Side-chain choices for a nanobody against human COQ4

This site on human COQ4, a mitochondrial ubiquinone biosynthesis protein, poses a mixed chemical problem. Arginines and glutamates lie close to nonpolar side chains and exposed loop backbone, so a binder has to cover greasy surface while finding partners for the polar groups it takes out of water.

The target sequence is: SDGAGPLYSHHLPTSPLQKGLLAAGSAAMALYNPYRHDMVAVLGETTGHRTLKVLRDQMRRDPEGAQILQERPRISTSTLDLGKLQSLPEGSLGREYLRFLDVNRVSPDTRAPTRFVDDEELAYVIQRYREVHDMLHTLLGMPTNILGEIVVKWFEAVQTGLPMCILGAFFGPIRLGAQSLQVLVSELIPWAVQNGRRAPCVLNLYYERRWEQSLRALREELGITAPPMHVQGLA

The starting nanobody (VHH, 121 residues) is: EVQLVESGGGLVQAGGSLRLSCAASGFTFSSYDMDWYRQAPGKQRVVVASIYTGGSTKYSNSVKGRFTISRDNAKNTVYLQMNSLKPEDTAVYYCAANTDTFISGWGEDYWGQGTQVTVSS

Modelled complex:
């Protein structure tokens, strides 16, 4: 490391050449297997600097986004009160988030810490995006199968502009069968793009203050419309 | 068996008031968002008011300021207080219930049979 100590916990300083190699390698690996979330994370951290600045700047201009940047909330097993979330009514954001986790057998924690972002505030922004990603599955009604992930990536690409989201959106479909690809192109991409344009920036939402909110009410607040079909059975 | 039973409809003169009630049974009422719809003769059914599980409310522009939706979770009942009624409010009013899950939603799970409201000029 340089002589200033770490910019944040787990930071690994890298040269521009090292970043280029990590970006290329991680892009290749993530395109080969879109479930390589570790490679998607490396790709996002090594290619996202300019876009992360744009996202951070717009968060600063939004009152709720600014509070998130200041307070640095986390969505992880160590910060969530799972008992409280379980006690919430069915149909609340918090209860449906838990249902999403249970049905898809995923955890809020499973990702490696942010390592390759050379700015502490931007490192928080990409970490927040990763933690919010499962919330987007919940809001959009999308499962974690390949087709559902691609649909969420199209929404995220429109919302964030992150290079990793754009690459996932355009090249993720390589692994789809013909029927799923047809439905993706004709129905799901237009839906995801329209919702991504209409919804306010989803990084500006303080989800931790909204666990008790009706999921329906939140979807209506964001302008999120019904998907044209249930993706669960199409994988 | 799920039931939504509306009551309180009737004939009223313009400028008058009515209070509709919808008694619910067969599901966990406190977990459901509740809606009032209306359907005028020859028209499509449209939502006029909603009340969410958290207590917040939403109104169509045509009834905002005149109608008030409320709920009593202890009685499993949702209400629509209709003030300053106009002839164009004449319709069959329906109670509906919905709860969204992460996969599903965007539609009504249960409907009542409706109660007629007629506003004479």
């Amino acid at each position: 490391s340089d002589g200033a100590g770490p910019l944040y916990s787990h930071h690994l300083p890298t040269s521009p050449l090292q970043k280029g190699l990590l970006a290329a390698g991680s892009a290749a690996m993530a395109l080969y297997n879109p479930y390589r979330h570790d490679m998607v994370a490396v790709l996002g951290e090594t290619t996202g600097h300019r876009t992360l600045k744009v996202l951070r700047d717009q968060m600063r201009r939004d009152p709720e986004g600014a509070q998130i940047l200041q307070e640095r909330p986390r969505i992880s097993t160590s910060t969530l009160d799972l008992g409280k979330l379980q006690s919430l009514p069915e149909g609340s954001l918090g209860r449906e988030y838990l249902r999403f986790l249970d049905v898809n057998r995923v955890s809020p924690d499973t990702r490696a810490p942010t390592r390759f972002v050379d700015d502490e505030e931007l490192a928080y922004v990409i970490q927040r995006y990763r933690e919010v990603h499962d919330m987007l599955h919940t809001l959009l009604g999308m499962p974690t199968n390949i087709l559902g992930e691609i649909v969420v990536k199209w929404f995220e690409a429109v919302q964030t502009g992150l290079p990793m989201c754009i690459l996932g959106a355009f090249f993720g479909p390589i692994r789809l069968g013909a029927q799923s690809l047809q439905v993706l192109v004709s129905e799901l991409i237009p839906w995801a793009v329209q919702n991504g344009r209409r919804a306010p920036c989803v990084l500006n939402l303080y989800y931790e203050r909204r666990w008790e909110q009706s999921l329906r009410a939140l979807r209506e607040e964001l302008g999120i419309t019904a998907p044209p079909m249930h993706v669960q059975g199409l994988a | 068996e799920v039931q939504l039973v509306e009551s309180g409809g009737g004939l009223v003169q313009a400028g008058g008031s009515l209070r509709l009630s919808c008694a619910a049974s067969g599901f966990t009422f406190s977990s459901y968002d509740m809606d009032w719809y209306r359907q005028a003769p020859g028209k499509q059914r449209v939502v006029v008011a909603s009340i969410y599980t958290g207590g917040s409310t939403k109104y169509s522009n045509s009834v905002k300021g005149r109608f008030t939706i409320s709920r009593d979770n202890a009685k499993n009942t949702v209400y629509l207080q209709m003030n300053s009624l106009k002839p164009e409010d004449t319709a069959v009013y329906y109670c509906a219930a919905n709860t969204d899950t992460f996969i599903s939603g965007w539609g009504e799970d249960y409907w009542g049979q409706g109660t007629q409201v007629t506003v004479s000029s």

Every structure and binding outcome here is a prediction, with no measured affinity behind it. Numbering runs sequentially along each chain rather than by an antibody scheme. Each variant is built on and compared with the working design, meaning the best so far, initially the starting nanobody.

The first mutation is T99→G in CDR3, where the threonine only grazes target loop residues E90 and G91. Predicted affinity falls sharply, and the variant has no reliable bound model. Such light contacts hardly explain the loss, though glycine may leave CDR3 too flexible to hold its shape.

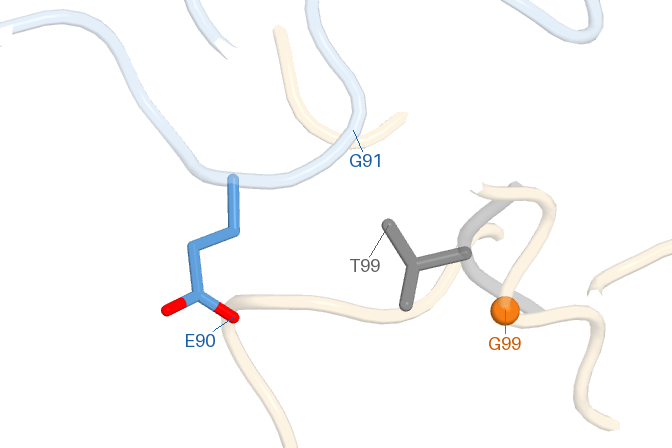
T99→G is shown beside target E90 and G91, with the old side chain gray, the new one orange and target residues blue. Each close-up shows one of several predicted models, with close polar atoms joined by dashes; the text follows the consensus of the predictions, so the two can differ.

Next door, D100→W replaces an aspartate that lies against target L215 and R216 and forms a salt bridge with R219. Computed binding goes down steeply. The nanobody can no longer be placed with confidence, plausibly because tryptophan removes the charge pair and adds considerable bulk.

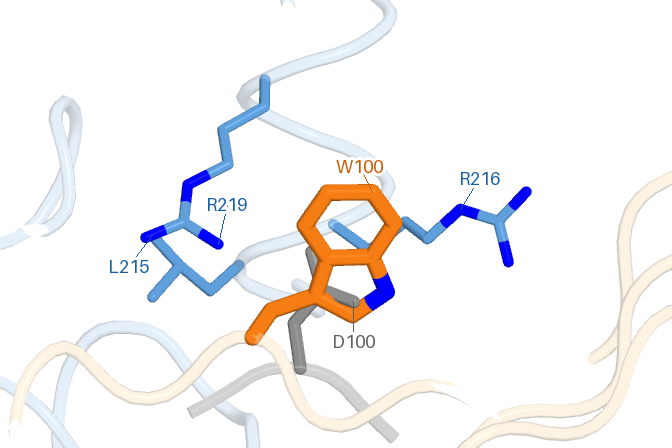
D100→W is shown with target L215, R216 and R219.

T99→R returns to the threonine at the edge of target E90 and G91. Predicted affinity rises, and this variant becomes the working design. The arginine rests against both residues and makes a salt bridge with E90. Its length and charge probably let it use a glutamate that threonine could hardly reach.

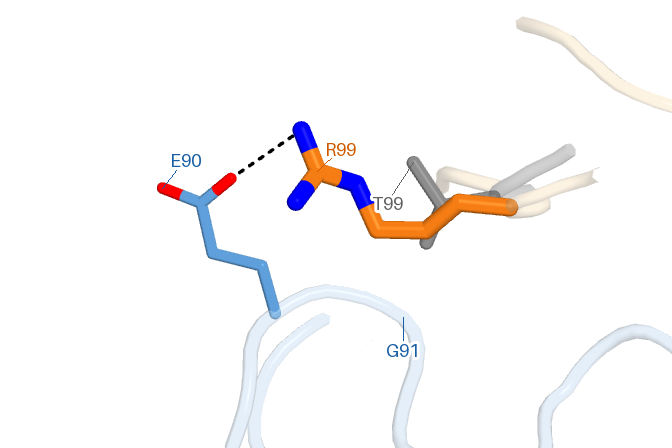
T99→R appears alongside target E90 and G91.

D100→V puts a compact nonpolar residue in place of the aspartate paired with target R219. The result is a large fall in predicted affinity, with no dependable pose. Valine is close to aspartate in size, so the lost charge is a better shared explanation for this result and the tryptophan one than crowding alone.

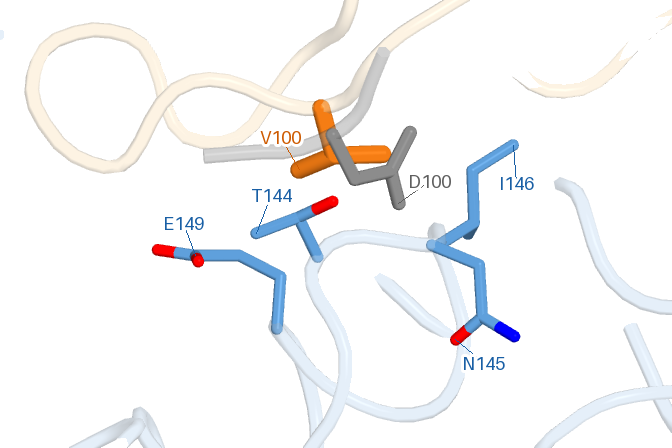
D100→V is drawn with target T144, N145, I146 and E149, the old binder overlaid on the new pose.

F102→H alters a CDR3 ring that sits against target F100, V103, T138 and G141, while its backbone hydrogen-bonds to target E96 and R219. Computed binding drops a long way, and the bound arrangement becomes uncertain. The smaller, more polar imidazole is probably a poor match for these largely nonpolar neighbours.

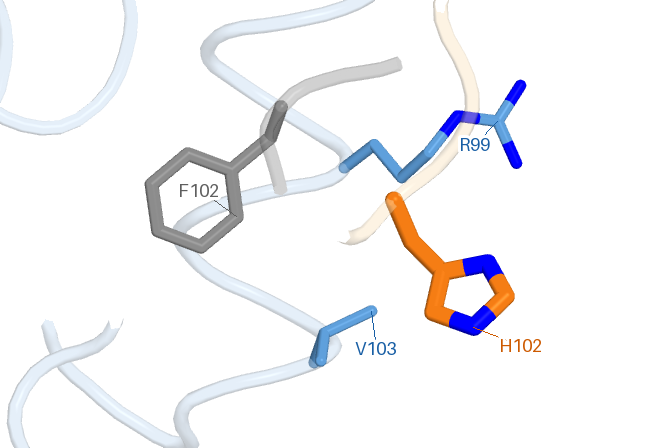
F102→H is drawn with target R99 and V103, the old binder overlaid on the new pose.

F102→Y adds a hydroxyl to that same ring among target F100, V103, T138 and G141. Predicted affinity rises sharply, and the tyrosine joins T99→R in the working design. Both backbone hydrogen bonds persist, and the packing extends to target R99, H137 and M142. The side chain also hydrogen-bonds to target N104 and the backbone of M142, while binder E108 gains a salt bridge with target R216. Tyrosine likely suits this pocket because it keeps the aromatic surface and satisfies polar groups at the tip of the ring.

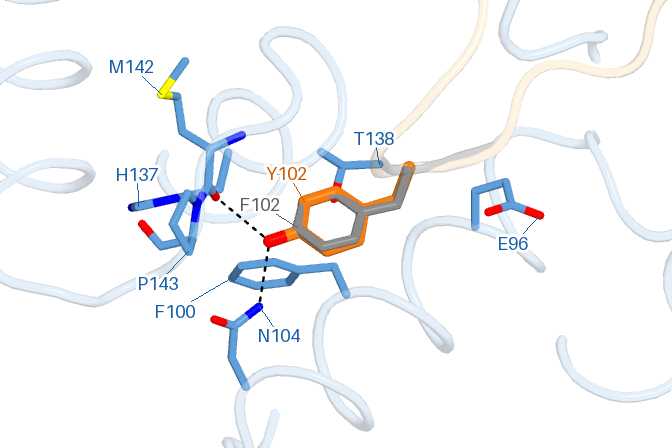
F102→Y is shown among target E96, F100, N104, H137, T138, M142 and P143.

Further along CDR3, W106→F changes a tryptophan that covers target R219 and the loop from I224 to P227, hydrogen-bonding to the I224 backbone. Computed binding goes down by a wide margin. Phenylalanine touches the same residues but has no ring NH to make that bond. Elsewhere, binder Y52 stops packing against target E220 and binder E108 loses its salt bridge, while binder N98 and T101 settle against target R216 and E96, respectively. The missing hydrogen bond and smaller ring are the likeliest causes.

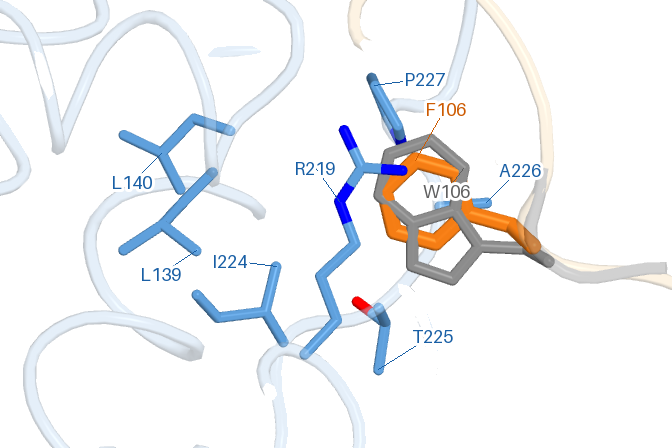
W106→F is shown with target L139, L140, R219 and I224 through P227.

N98→R replaces a CDR3 asparagine that makes only glancing contact with target R216. Predicted affinity falls heavily, leaving no trustworthy model of the complex. A long, positive side chain would probably both crowd and repel the target arginine.

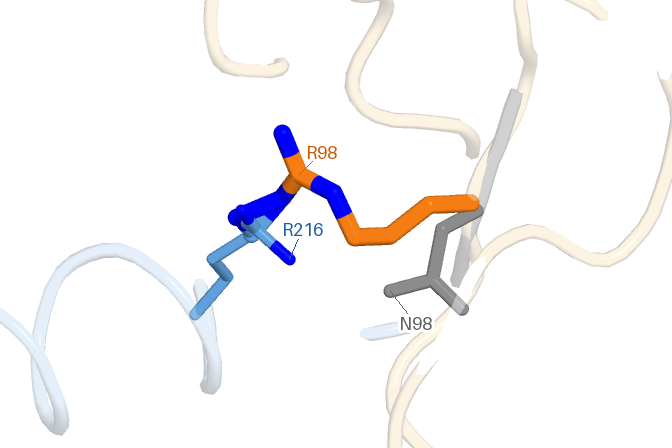
N98→R is drawn with target R216, the old binder overlaid on the new pose.

N98→S shortens the same asparagine on the fringe of target R216. Computed binding goes up, so the working design takes on the serine. Binder S98 now hydrogen-bonds to R216, as does S50 in CDR2, and binder T101 leans on target E96, although the salt bridge from binder E108 is lost. A small hydroxyl side chain seems to give R216 both room and a well-placed partner.

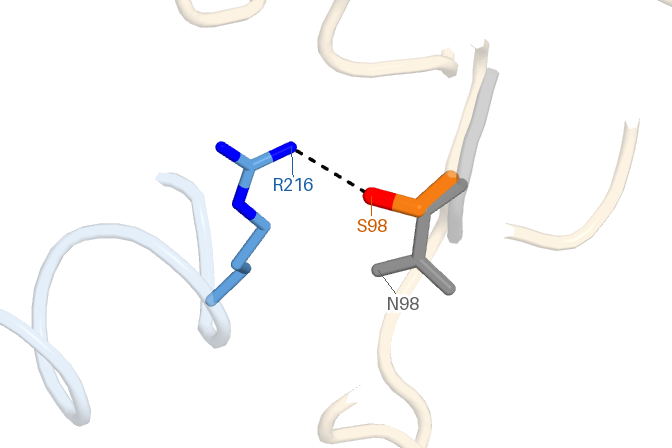
N98→S appears beside target R216.

In CDR1, D35→E adds a methylene to an aspartate that forms a salt bridge with target R216. Although the charge is preserved, predicted affinity falls steeply. No convincing pose emerges, which suggests that the carboxylate has to sit at a particular distance from the binder backbone.

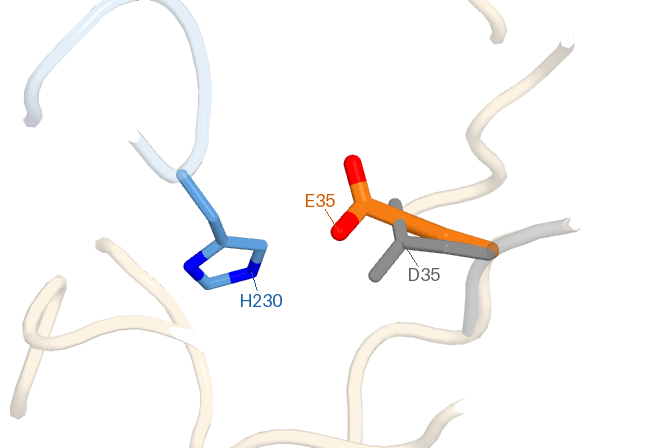
D35→E is drawn with target H230, the old binder overlaid on the new pose.

D35→N swaps that same partner of target R216 for a neutral amide of similar size. Computed binding goes far down, again without a reliable placement. Taken together, the two variants imply that this position needs both the charge and the short reach of aspartate.

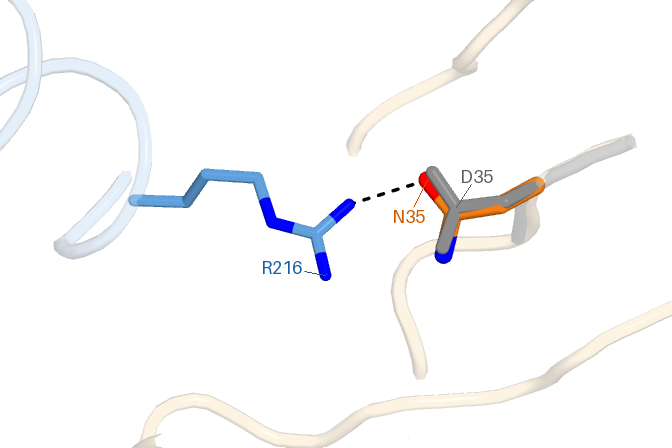
D35→N is drawn with target R216, the old binder overlaid on the new pose.

Y102→T exchanges the tyrosine that nestles among target F100, V103, H137 and T138 and bonds to N104 and M142. A large drop in predicted affinity follows. Threonine hydrogen-bonds to target E96 and touches target R99, F100 and L234, but gives up the rest of the pocket. Binder T101 and S104 also lose their backbone hydrogen bonds to target R219, so the ring probably helps to seat the surrounding loop.

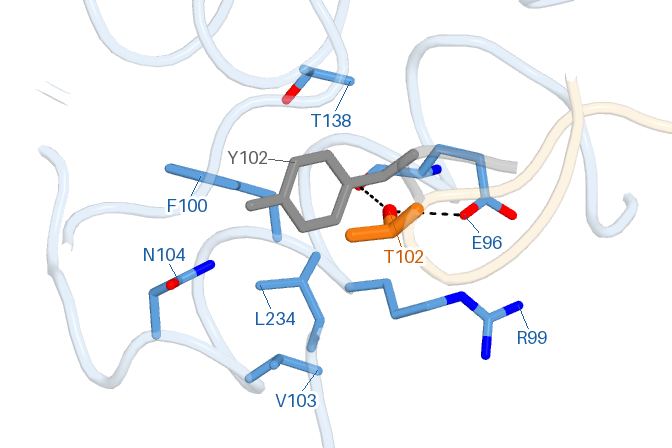
Y102→T is shown with target E96, R99, F100, V103, N104, T138 and L234.

Y102→I offers a branched hydrocarbon in place of the ring and its hydrogen bonds to target N104 and M142. Computed binding goes down severely, and the nanobody's position is left in doubt. Hydrophobicity alone appears insufficient here, since isoleucine lacks the flat shape and reach of phenylalanine or tyrosine.

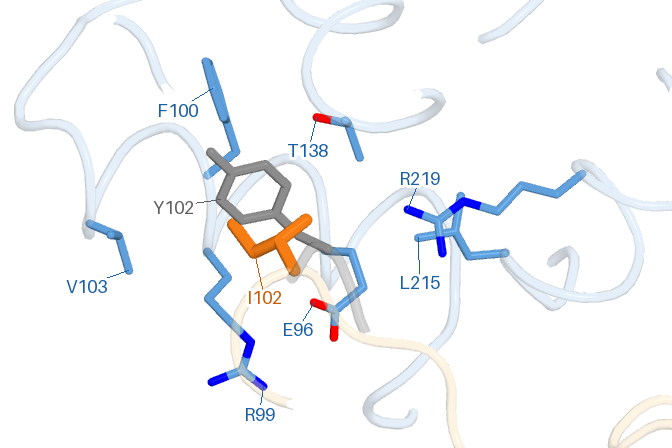
Y102→I is drawn with target E96, R99, F100, V103, T138, L215 and R219, the old binder overlaid on the new pose.

T101→D changes a CDR3 threonine that rests on target E96 and hydrogen-bonds through its backbone to R219. Predicted affinity falls, though less drastically than in the other losses, and the working design keeps threonine. The aspartate still touches E96, bringing two negative charges together, and their repulsion is the likely cost. Contacts also shift elsewhere: binder S50 and Y52 let go of target R216, while binder I103 and W106 pick up target R99 and L140, respectively.

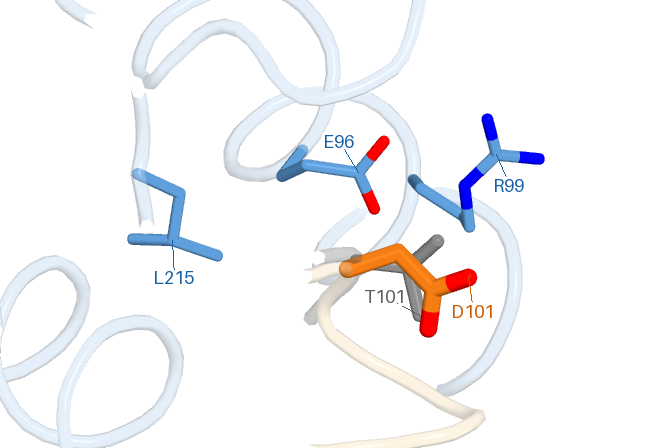
T101→D is shown with target E96, R99 and L215.

The best design of the series carries N98→S/T99→R/F102→Y. Its predicted affinity is far above that of the starting nanobody, and its interface is modelled with confidence.

Its sequence is: EVQLVESGGGLVQAGGSLRLSCAASGFTFSSYDMDWYRQAPGKQRVVVASIYTGGSTKYSNSVKGRFTISRDNAKNTVYLQMNSLKPEDTAVYYCAASRDTYISGWGEDYWGQGTQVTVSS

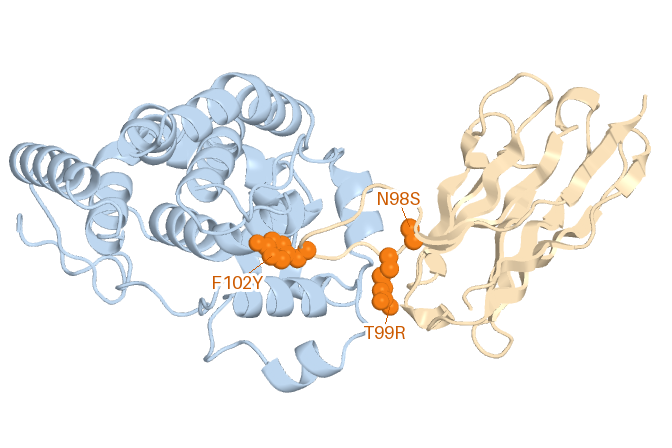
The whole final complex is shown with the target pale blue, the binder pale orange and the side chains that differ from the start as orange spheres.

Against this site, the predictions favor two aromatic anchors in CDR3 that each also make hydrogen bonds. Binder position 102 does best as tyrosine, packing by target F100, V103 and T138 while reaching N104 and the M142 backbone. Binder position 106 prefers tryptophan, which covers the target loop from I224 to P227 and bonds to its backbone.

Around those anchors, the models favor closely fitted partners for the target's charges. Target R216 takes an aspartate at binder position 35 and a small serine at 98, target R219 an aspartate at binder 100, and target E90 an arginine at binder 99. Binder D33 also bonds to target S214, and binder Y52 and K58 engage target E220, though no variant tests them.

The predictions argue against neutralizing binder D35 or D100, lengthening D35, shrinking either aromatic anchor, or putting glycine at binder 99. They also disfavor like charges face to face, whether arginine at binder 98 beside target R216 or aspartate at binder 101 beside target E96.